A tyrosine at the end of a helix is the landmark of this site on an HTH ArsR-type domain-containing protein from Bacillus. The binder is an antibody Fv, numbered sequentially along each chain rather than by an antibody scheme. All structures and binding effects here are model predictions, and experiments might show otherwise.

Target sequence: MTMYKSEMKKSVITEEDVDMLKIMAHPIRLQIINELIQYKKCNVTQLMELLKIPQSIVSQHLSKMRGKVLKAERKGLEMYNYITNLKASQIVGILGL

Starting design: VH: QVQLVQSGAEVKKPGSSVKVSCKASGGSLRRSRVNWVRQAPGQGLEWMGGIIPAFSNTNYAQKFQGRVTITADKSTSTAYMELSSLRSEDTAVYYCARKKYLLGTSAYAMDVWGQGTTVTVSS VL: QSVLTQPPSASGTPGQRVTISCSGSSSNIGSYAVNWYQQLPGTAPKLLIYDNNRRPSGVPDRFSGSKSGTSASLAISGLQSEDEADYYCAAEDTRSDATVFGGGIKLTVL

Backbone model:
Amino acid sequence: MTMYKSEMKKSVITEEDVDMLKIMAHPIRLQIINELIQYKKCNVTQLMELLKIPQSIVSQHLSKMRGKVLKAERKGLEMYNYITNLKASQIVGILGL
Amino acid sequence: QVQLVQSGAEVKKPGSSVKVSCKASGGSLRRSRVNWVRQAPGQGLEWMGGIIPAFSNTNYAQKFQGRVTITADKSTSTAYMELSSLRSEDTAVYYCARKKYLLGTSAYAMDVWGQGTTVTVSS
Amino acid sequence: QSVLTQPPSASGTPGQRVTISCSGSSSNIGSYAVNWYQQLPGTAPKLLIYDNNRRPSGVPDRFSGSKSGTSASLAISGLQSEDEADYYCAAEDTRSDATVFGGGIKLTVL
């Protein structure tokens, strides 16, 4: 039996990567990530309109993702959310949302 | 394929205003920005501002803040750029361009450009 | 004055390789992908290279791009007379929340 060369790859799965995947694993959170990469950034009102979801639900999911896959920045009177994790963006791209 | 068609050339006097239109056809501006970029004779490209038609969010270059107004009409898929208090140095070709996230990359690029609108400001 | 710095002109002869440079800062090229635009005489710009080194459909493979740190390069191999144009680098900028352009490089094919 001829196996492919089984050289051990020097990649390490990090706790950060696992946490990112756990955080992403929700239909609403995947949709939020997709809209944030498409529009570059969105505030809560924009996400409510795009997803047809109540503000409290959007805010809850944003809170779960903050510091892991996204950050918020103040621009005038509004808080805008944007994706900070490139791997999260690439995964959503692979999913073809 | 999306195409951007701009309004025709204009000759304006100093102190007046100009409003250039940019109509999208053959596709949607969904998830897109419409940007305005001008080019004075013999000069480079200068970003003026943009709008996200879905939200009517605008962002203007500081140089043009207070003189430029960018709007969009979703029902006609048309964006507008209005520049007021015109001076001779505003003589340029004005372009609209669609800026869009390019799937599977990290790029936001102006992948479709209008043909340009020449604005001449002279007395 | 442009935010991104490009030399004002470059030249080459048919068949040669020409490299066009672009320099920026941590707030633009250091943070965002670089796009390149070609502007043929009398025409609107068109997207030539995106995401540092990718080519849109219809752009010949003799055009290539690269990025290192806060600098980017566009290379044109097998130079042809039809490549005579202005070339602009561009990137998003975190400080101004805008698209920033280079001053443009006029490429002459001798």
């Amino acid at each position: 039996m001829t196996m492919y060369k089984s050289e051990m790859k020097k990649s390490v799965i990090t706790e950060e990567d696992v946490d990112m995947l756990k955080i992403m694993a929700h239909p609403i959170r995947l949709q939020i990530i997709n809209e944030l990469i498409q529009y570059k950034k969105c505030n809560v009102t924009q996400l409510m309109e795009l997803l047809k979801i109540p503000q409290s639900i959007v805010s809850q999911h944003l809170s779960k993702m903050r510091g892991k896959v996204l950050k918020a920045e103040r621009k005038g009177l509004e808080m805008y959310n944007y994706i900070t994790n490139l791997k999260a963006s690439q995964i959503v791209g692979i999913l073809g949302l | 394929q999306v195409q951007l068609v701009q309004s025709g050339a204009e000759v304006k006097k100093p102190g007046s205003s100009v409003k250039v239109s940019c109509k999208a056809s053959g596709g949607s501006l969904r998830r897109s920005r419409v940007n305005w970029v001008r080019q004075a004779p013999g000069q480079g490209l200068e970003w003026m501002g943009g709008i996200i038609p879905a939200f009517s969010n605008t962002n203007y270059a500081q140089k043009f803040q207070g003189r430029v107004t960018i709007t969009a009409d979703k029902s006609t898929s048309t964006a507008y750029m209005e520049l007021s208090s015109l001076r001779s140095e505003d003589t340029a070709v004005y372009y609209c361009a669609r800026k869009k996230y390019l799937l599977g990359t990290s790029a936001y690029a102006m992948d479709v450009w209008g043909q340009g609108t020449t604005v001449t400001v002279s007395s | 004055q442009s935010v991104l710095t490009q030399p004002p002109s470059a030249s080459g002869t048919p068949g040669q390789r020409v490299t066009i440079s672009c320099s920026g800062s941590s707030s633009n090229i250091g943070s965002y992908a670089v796009n390149w635009y070609q502007q043929l005489p009398g025409t609107a710009p068109k997207l030539l290279i995106y995401d540092n080194n990718r080519r849109p459909s219809g752009v010949p493979d003799r055009f290539s791009g690269s990025k290192s740190g806060t600098s980017a390069s566009l290379a044109i191999s097998g130079l042809q007379s039809e490549d005579e144009a202005d070339y602009y680098c561009a990137a998003e900028d975190t400080r101004s929340d805008a698209t920033v352009f280079g001053g443009g490089i006029k490429l002459t094919v001798l």

At the start, that tyrosine, target Tyr39, is surrounded by heavy-chain Arg31, Ile52, Ala54 and Phe55. Heavy-chain Tyr101 and Tyr108 meet the neighbouring target stretch from Ile37 to Lys40. Light-chain Glu92 pairs with target Lys40, and light-chain Asp97 with target Lys41 and Lys75.

## Trial 1: Heavy-chain 55, 104 and 106

The heavy chain receives p.Phe55Leu in CDR-H2, with p.Gly104Phe and p.Ser106Leu in CDR-H3. Phe55 lies against target Tyr39, Gln46 and Leu50, while Gly104 and Ser106 have no lasting contacts.

The modelled interface improves, and all three replacements are carried forward. Leu55 lets go of target Tyr39, but Phe104 covers target Gln90, Gly93 and Ile94, its backbone hydrogen-bonding to Gln90, and Leu106 meets target Leu86. Heavy-chain Tyr101 and Thr105 gain hydrogen bonds to target Ser89. Burying this additional helix face probably helps, though no replacement can be credited alone.

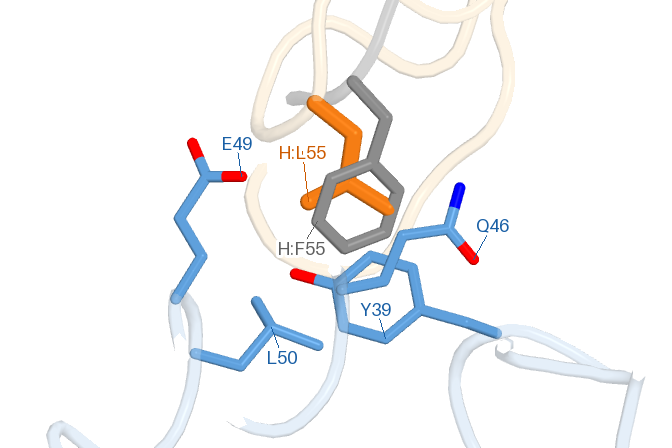
Heavy-chain p.Phe55Leu, with the old side chain gray, the new one orange, and target Tyr39, Gln46, Glu49 and Leu50 blue. These views use one predicted model apiece and draw its polar contacts as dashes; the description keeps to bonds found in a majority of the models.

## Trial 2: Heavy-chain 106

Heavy-chain p.Leu106Tyr puts an aromatic ring in place of the leucine touching target Leu86. The variant is a much poorer predicted binder and is dropped. No reliable bound arrangement emerges, so it is only an inference that tyrosine is too bulky here.

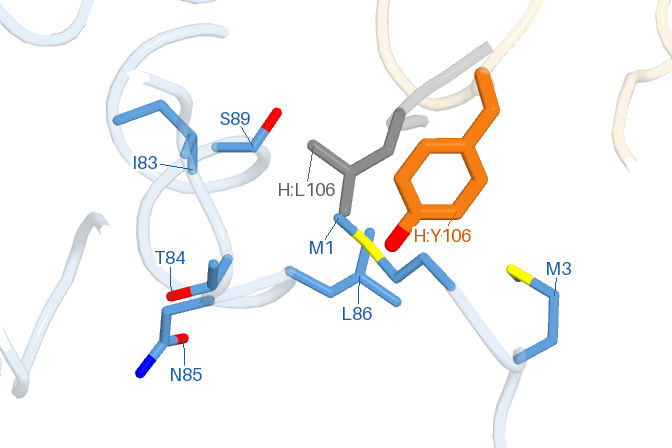
Heavy-chain p.Leu106Tyr near target Ile83, Thr84, Leu86 and Ser89.

## Trial 3: Heavy-chain 31 and 104

Heavy-chain p.Arg31Lys accompanies p.Phe104Gly. Arg31, in CDR-H1, forms a salt bridge with target Glu35 and leans on Gln38 and Tyr39; Phe104 covers target Gln90, Gly93 and Ile94.

The pair comes out far behind in the prediction, with no dependable model of its contacts. Lysine keeps the charge but has less reach, and glycine removes the ring entirely. Either could be responsible.

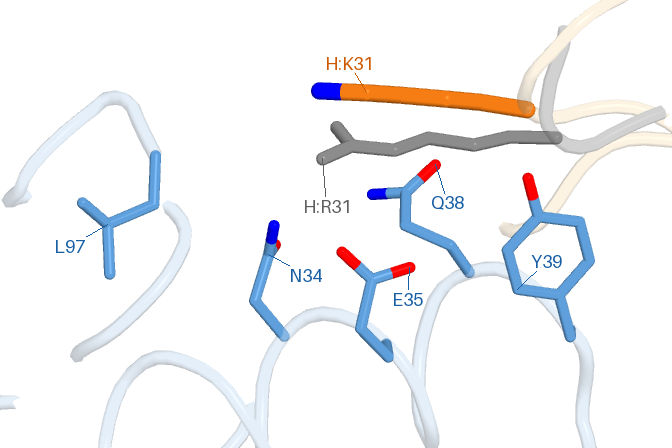
Heavy-chain p.Arg31Lys beside target Glu35, Gln38 and Tyr39.

## Trial 4: Heavy-chain 101

Heavy-chain p.Tyr101His shrinks a CDR-H3 ring that rests on target Ile37 and Gln38 and hydrogen-bonds to Ser89. The replacement is predicted to be helpful and is kept.

His101 retains only the Ile37 contact, while heavy-chain Arg31 gains a hydrogen bond to the backbone of target Leu97. The smaller ring may let neighbouring loops settle more comfortably.

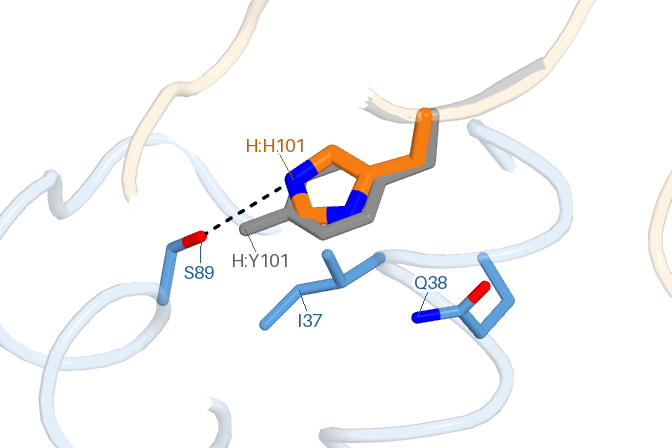
Heavy-chain p.Tyr101His with target Ile37, Gln38 and Ser89.

## Trial 5: Heavy-chain 31, 54 and 103

This trial combines heavy-chain p.Arg31Tyr, p.Ala54Asp and p.Leu103Thr. Arg31 pairs with target Glu35, Ala54 touches target Tyr39, and Leu103 grazes target Gly93.

The modelled interface deteriorates, and the set is discarded. Tyr31 offers Glu35 a hydrogen bond in place of the salt bridge, Asp54 hydrogen-bonds to Tyr39, and Thr103 has no steady partner. Heavy-chain Phe104 shifts from target Gln90 and Ile94 toward Ile37 and Ser89. The lost charge pair or the shifted ring may outweigh the new bonds.

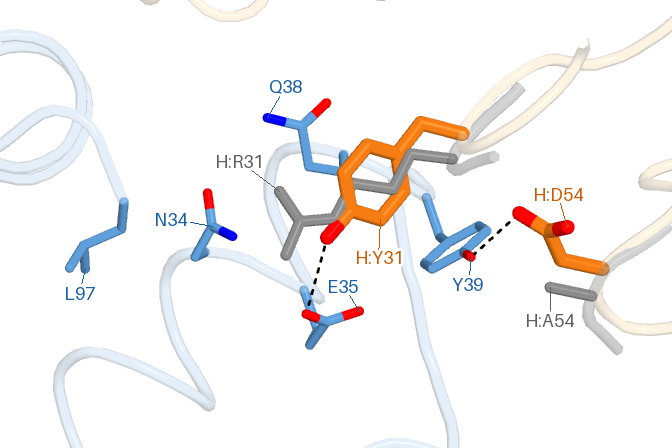
Heavy-chain p.Arg31Tyr and p.Ala54Asp around target Glu35, Gln38 and Tyr39.

## Trial 6: Heavy-chain 57

Heavy-chain p.Asn57Thr alters a CDR-H2 residue that now only brushes target Gln46. Predicted binding is essentially unchanged, so asparagine stays. Thr57 hydrogen-bonds to Gln46, but such a bond may do little more than replace one with water.

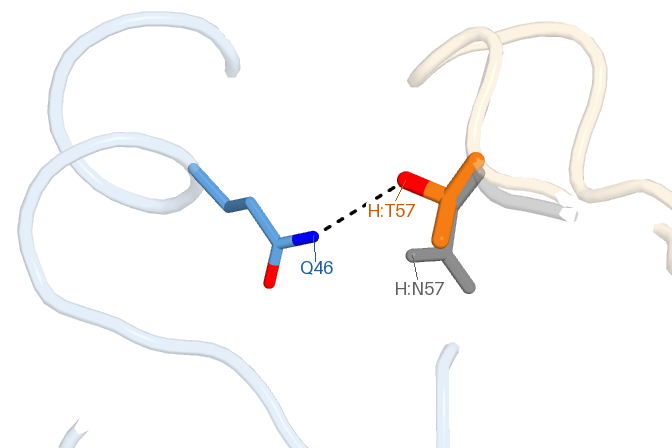
Heavy-chain p.Asn57Thr next to target Gln46.

## Trial 7: An isomer at heavy-chain 106

Heavy-chain p.Leu106Ile moves the branch point of a side chain now resting on target Thr84 and Leu86. It falls far behind the best design so far in the prediction.

Ile106 touches the same residues, so the contacts do not explain the loss. Branching next to the backbone may strain the loop; together with the tyrosine result, this suggests that exact shape matters here.

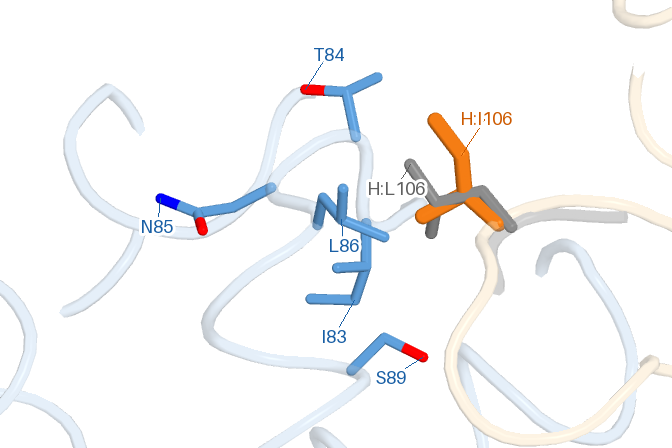
Heavy-chain p.Leu106Ile alongside target Ile83, Thr84 and Leu86.

## Trial 8: Heavy-chain 52, 104 and 108

The heavy chain takes p.Ile52Thr, p.Phe104Met and p.Tyr108Phe. Ile52 contacts target Tyr39, and Phe104 the helix around target Gly93. Tyr108 lies against target Ile37 and Lys40 and hydrogen-bonds to the Ile37 backbone.

Together they are predicted to be very harmful, and the complex cannot be modelled with confidence. Reduced nonpolar surface at 52, the missing ring at 104 and the missing hydroxyl at 108 are all plausible causes.

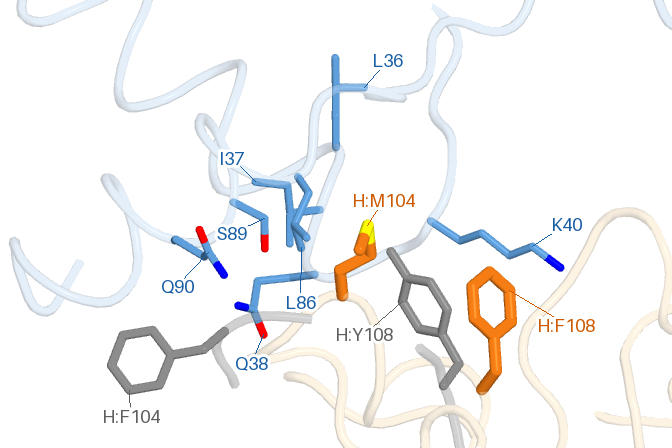
Heavy-chain p.Phe104Met and p.Tyr108Phe, laid onto the earlier design's pose, near target Ile37, Lys40 and Gln90.

## Trial 9: Heavy-chain 55 and 106, light-chain 32

Heavy-chain p.Leu55Lys and p.Leu106Gly join light-chain p.Tyr32Thr in CDR-L1. Leu55 currently meets target Tyr39, Gln46 and Leu50, Leu106 meets target Thr84 and Leu86, and Tyr32 skims target Lys40.

The result is a far poorer predicted binder whose placement is uncertain. A charge on a largely nonpolar patch could be costly, as could removing the side chain at 106.

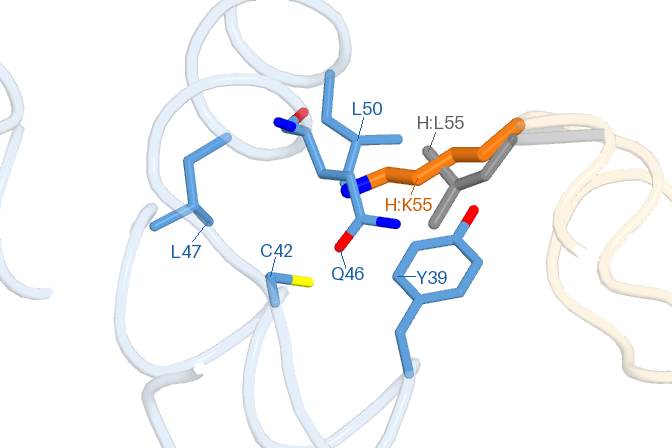
Heavy-chain p.Leu55Lys, superimposed on the earlier design's pose, with target Tyr39, Gln46 and Leu50.

## Trial 10: Heavy-chain 101 and 104, light-chain 32

Heavy-chain p.His101Pro and p.Phe104Gly come with light-chain p.Tyr32Glu. The old residues respectively touch target Ile37, cover the helix around Gly93, and graze Lys40.

This variant comes out behind in the prediction and is not kept. Pro101 contacts target Ile37 and Gln38, and Glu32 forms a salt bridge with Lys40, but Gly104 hardly reaches target Leu86 and Gln90. Losing the ring may mask a useful change elsewhere.

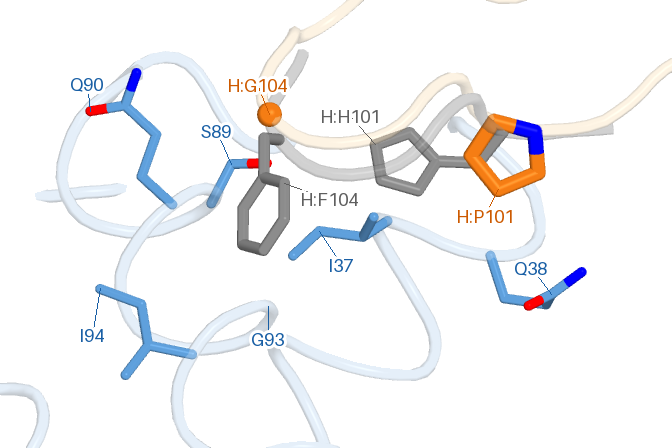
Heavy-chain p.Phe104Gly and p.His101Pro with target Ile37, Gln38, Gln90, Gly93 and Ile94.

## Trial 11: Heavy-chain 31, 52 and 57

The replacements are heavy-chain p.Arg31Ile, p.Ile52Leu and p.Asn57Ile. Arg31 engages target Glu35, Gln38, Tyr39 and Leu97; Ile52 rests on target Tyr39, and Asn57 brushes target Gln46.

The modelled interface deteriorates sharply. Leu52 and Ile57 keep their predecessors' contacts, whereas Ile31 makes only glancing contact with Gln38 and Tyr39. Loss of the arginine's polar network is the likeliest cause, though it is not isolated.

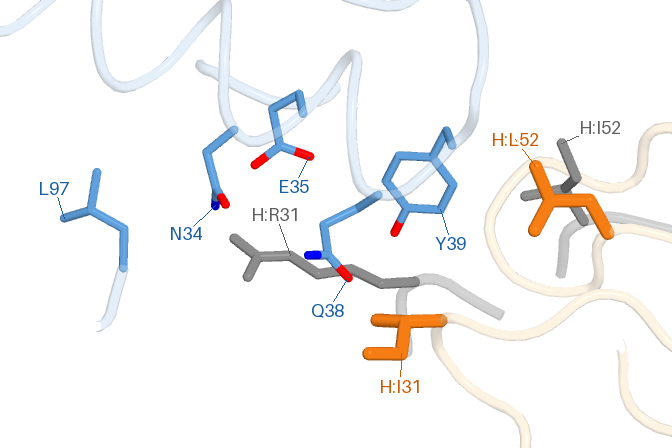
Heavy-chain p.Arg31Ile and p.Ile52Leu near target Glu35, Gln38, Tyr39 and Leu97.

## Trial 12: Heavy-chain 57, light-chain 32

Heavy-chain p.Asn57Thr and light-chain p.Tyr32Glu return together, replacing residues that scarcely reach target Gln46 and Lys40, respectively. The pair comes out ahead in the prediction and becomes the best design so far.

Thr57 hydrogen-bonds to Gln46, Glu32 takes over the Lys40 salt bridge from light-chain Glu92, and heavy-chain Leu106 adds target Ile83. Since Thr57 alone is neutral in trial 6, the glutamate probably supplies the gain, perhaps by placing more negative charge near the lysine.

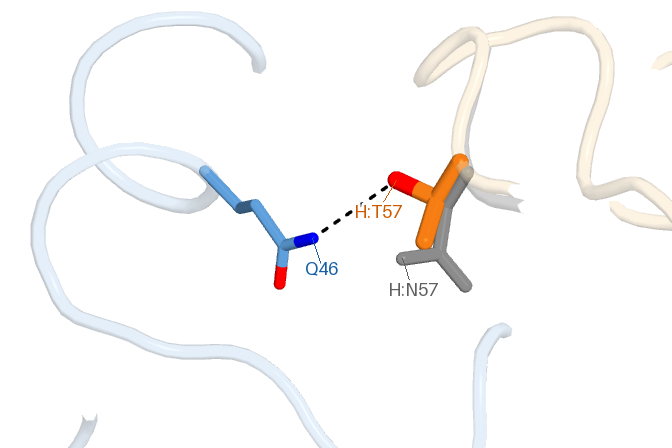
Heavy-chain p.Asn57Thr facing target Gln46.

## Trial 13: Heavy-chain 54 and 102, light-chain 96

Heavy-chain p.Ala54Val and p.Leu102Phe are combined with light-chain p.Ser96Thr in CDR-L3. Of the old residues, only Ala54 has a steady partner, target Tyr39.

The variant is a better predicted binder, and all three are retained. Val54 stays on Tyr39, Phe102 has no lasting contact, and Thr96 grazes target Lys75. Heavy-chain Leu55 trades target Tyr39 for Glu49, and heavy-chain Phe104 loses its backbone hydrogen bond. Light-chain Glu92 regains target Lys40, although light-chain Asp97 approaches the like-charged target Glu73. Fuller packing on Tyr39 or the restored salt bridge may explain the gain.

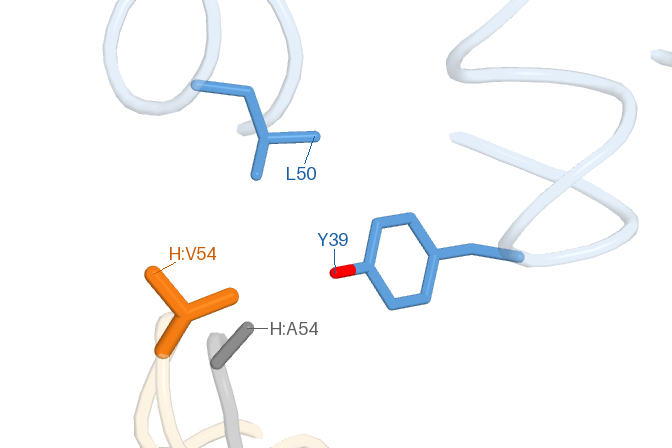
Heavy-chain p.Ala54Val with target Tyr39 and Leu50.

## Trial 14: Heavy-chain 54

Heavy-chain p.Val54Ile lengthens the side chain lying on target Tyr39. The replacement is predicted to be harmless but brings no benefit, so valine remains. Ile54 also reaches target Leu50, which apparently adds little.

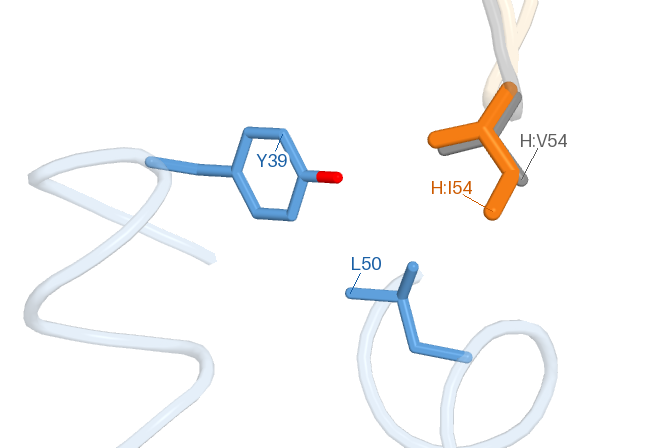
Heavy-chain p.Val54Ile beside target Tyr39 and Leu50.

## Trial 15: Heavy-chain 54 and 103, light-chain 95

Heavy-chain p.Val54Pro and p.Leu103Pro accompany light-chain p.Arg95Ser. Val54 contacts target Tyr39, Leu103 skims target Gly93, and the Arg95 backbone hydrogen-bonds to target Lys75.

The prediction comes out about level, and none is adopted. Pro54 still meets Tyr39, while Pro103 and Ser95 lack steady partners. Light-chain Thr94 and Glu92 lose their bonds to target Lys75 and Lys40, but light-chain Asp97 no longer crowds target Glu73. That relief may offset the losses.

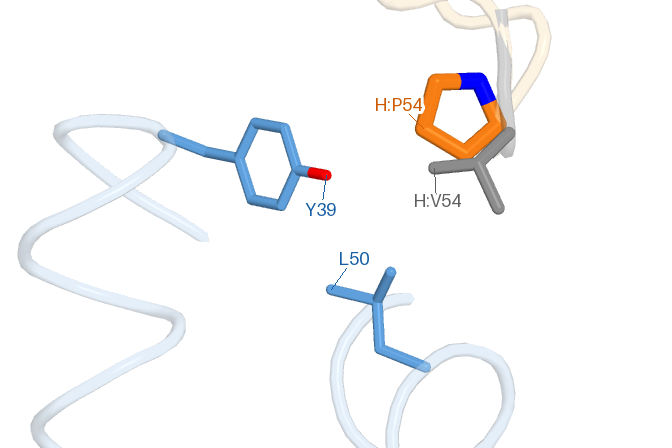
Heavy-chain p.Val54Pro near target Tyr39 and Leu50.

## Trial 16: Heavy-chain 104, light-chain 98 and 99

Heavy-chain p.Phe104Gly is tried with light-chain p.Ala98Ser and p.Thr99Trp. Phe104 covers target Gln90, Gly93 and Ile94; neither light-chain residue consistently touches the target.

A much poorer predicted binder results. Gly104 only brushes target Leu86, Ser89 and Gln90, and Ser98 and Trp99 gain no contacts. Every return to Gly104 accompanies a predicted loss, which implicates the missing ring, although the bulky tryptophan could also disturb the Fv.

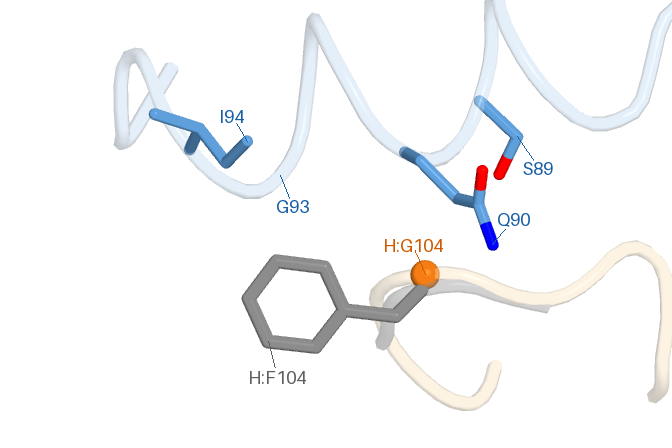
Heavy-chain p.Phe104Gly with target Ser89, Gln90, Gly93 and Ile94.

## Trial 17: Heavy-chain 105

Heavy-chain p.Thr105Trp enlarges a CDR-H3 residue whose backbone hydrogen-bonds to target Ser89. It is predicted to be severely harmful. Trp105 makes no lasting contact, and heavy-chain Leu106 loses target Thr84. The large ring probably displaces the loop: even a backbone contact can depend on the side chain attached.

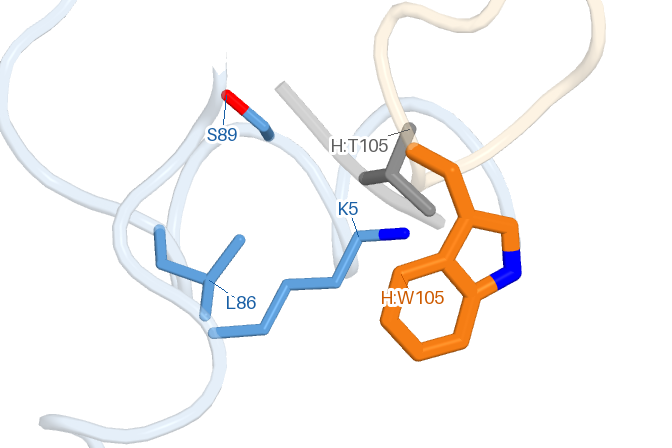
Heavy-chain p.Thr105Trp near target Lys5, Leu86 and Ser89.

## The resulting design

The overall best is the design from trial 13, a far better predicted binder than the start, with a confidently modelled interface. It carries heavy-chain p.Ala54Val, p.Phe55Leu, p.Asn57Thr, p.Tyr101His, p.Leu102Phe, p.Gly104Phe and p.Ser106Leu, plus light-chain p.Tyr32Glu and p.Ser96Thr.

Final design: VH: QVQLVQSGAEVKKPGSSVKVSCKASGGSLRRSRVNWVRQAPGQGLEWMGGIIPVLSTTNYAQKFQGRVTITADKSTSTAYMELSSLRSEDTAVYYCARKKHFLFTLAYAMDVWGQGTTVTVSS VL: QSVLTQPPSASGTPGQRVTISCSGSSSNIGSEAVNWYQQLPGTAPKLLIYDNNRRPSGVPDRFSGSKSGTSASLAISGLQSEDEADYYCAAEDTRTDATVFGGGIKLTVL

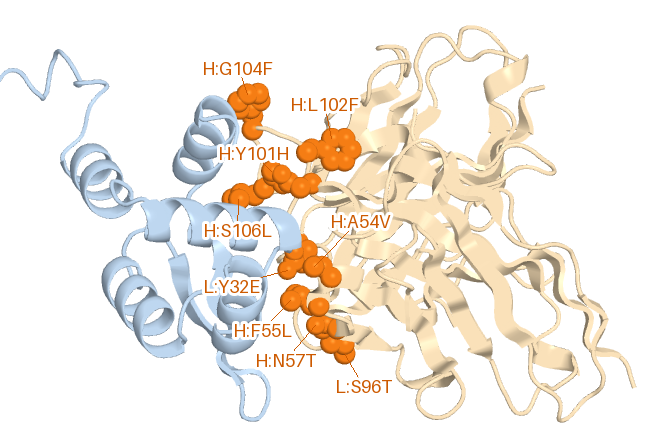
The final complex, with the target pale blue, the binder pale orange, and side chains that differ from the start as orange spheres.

## What the target wants

The predictions favour a CDR-H3 fitted closely to the target surface from Ile83 to Ile94. In the heavy chain, that means phenylalanine at 104, a compact threonine at 105 and leucine at 106, with His101 and Tyr108 holding target Ile37.

Around target Tyr39, they favour heavy-chain Arg31, paired with target Glu35, and aliphatic side chains at heavy-chain 52, 54 and 55. Position 54 is forgiving, accepting valine, isoleucine and, in combination, proline. Acidic light-chain residues at 32, 92 and 97 complement target Lys40, Lys41 and Lys75.

The clearest predicted liabilities, each tested alone, are tyrosine or isoleucine at heavy-chain 106 and tryptophan at 105. Combined replacements also argue, less directly, against giving up heavy-chain Arg31 or Phe104, or placing polar or charged side chains in the nonpolar cluster around target Tyr39.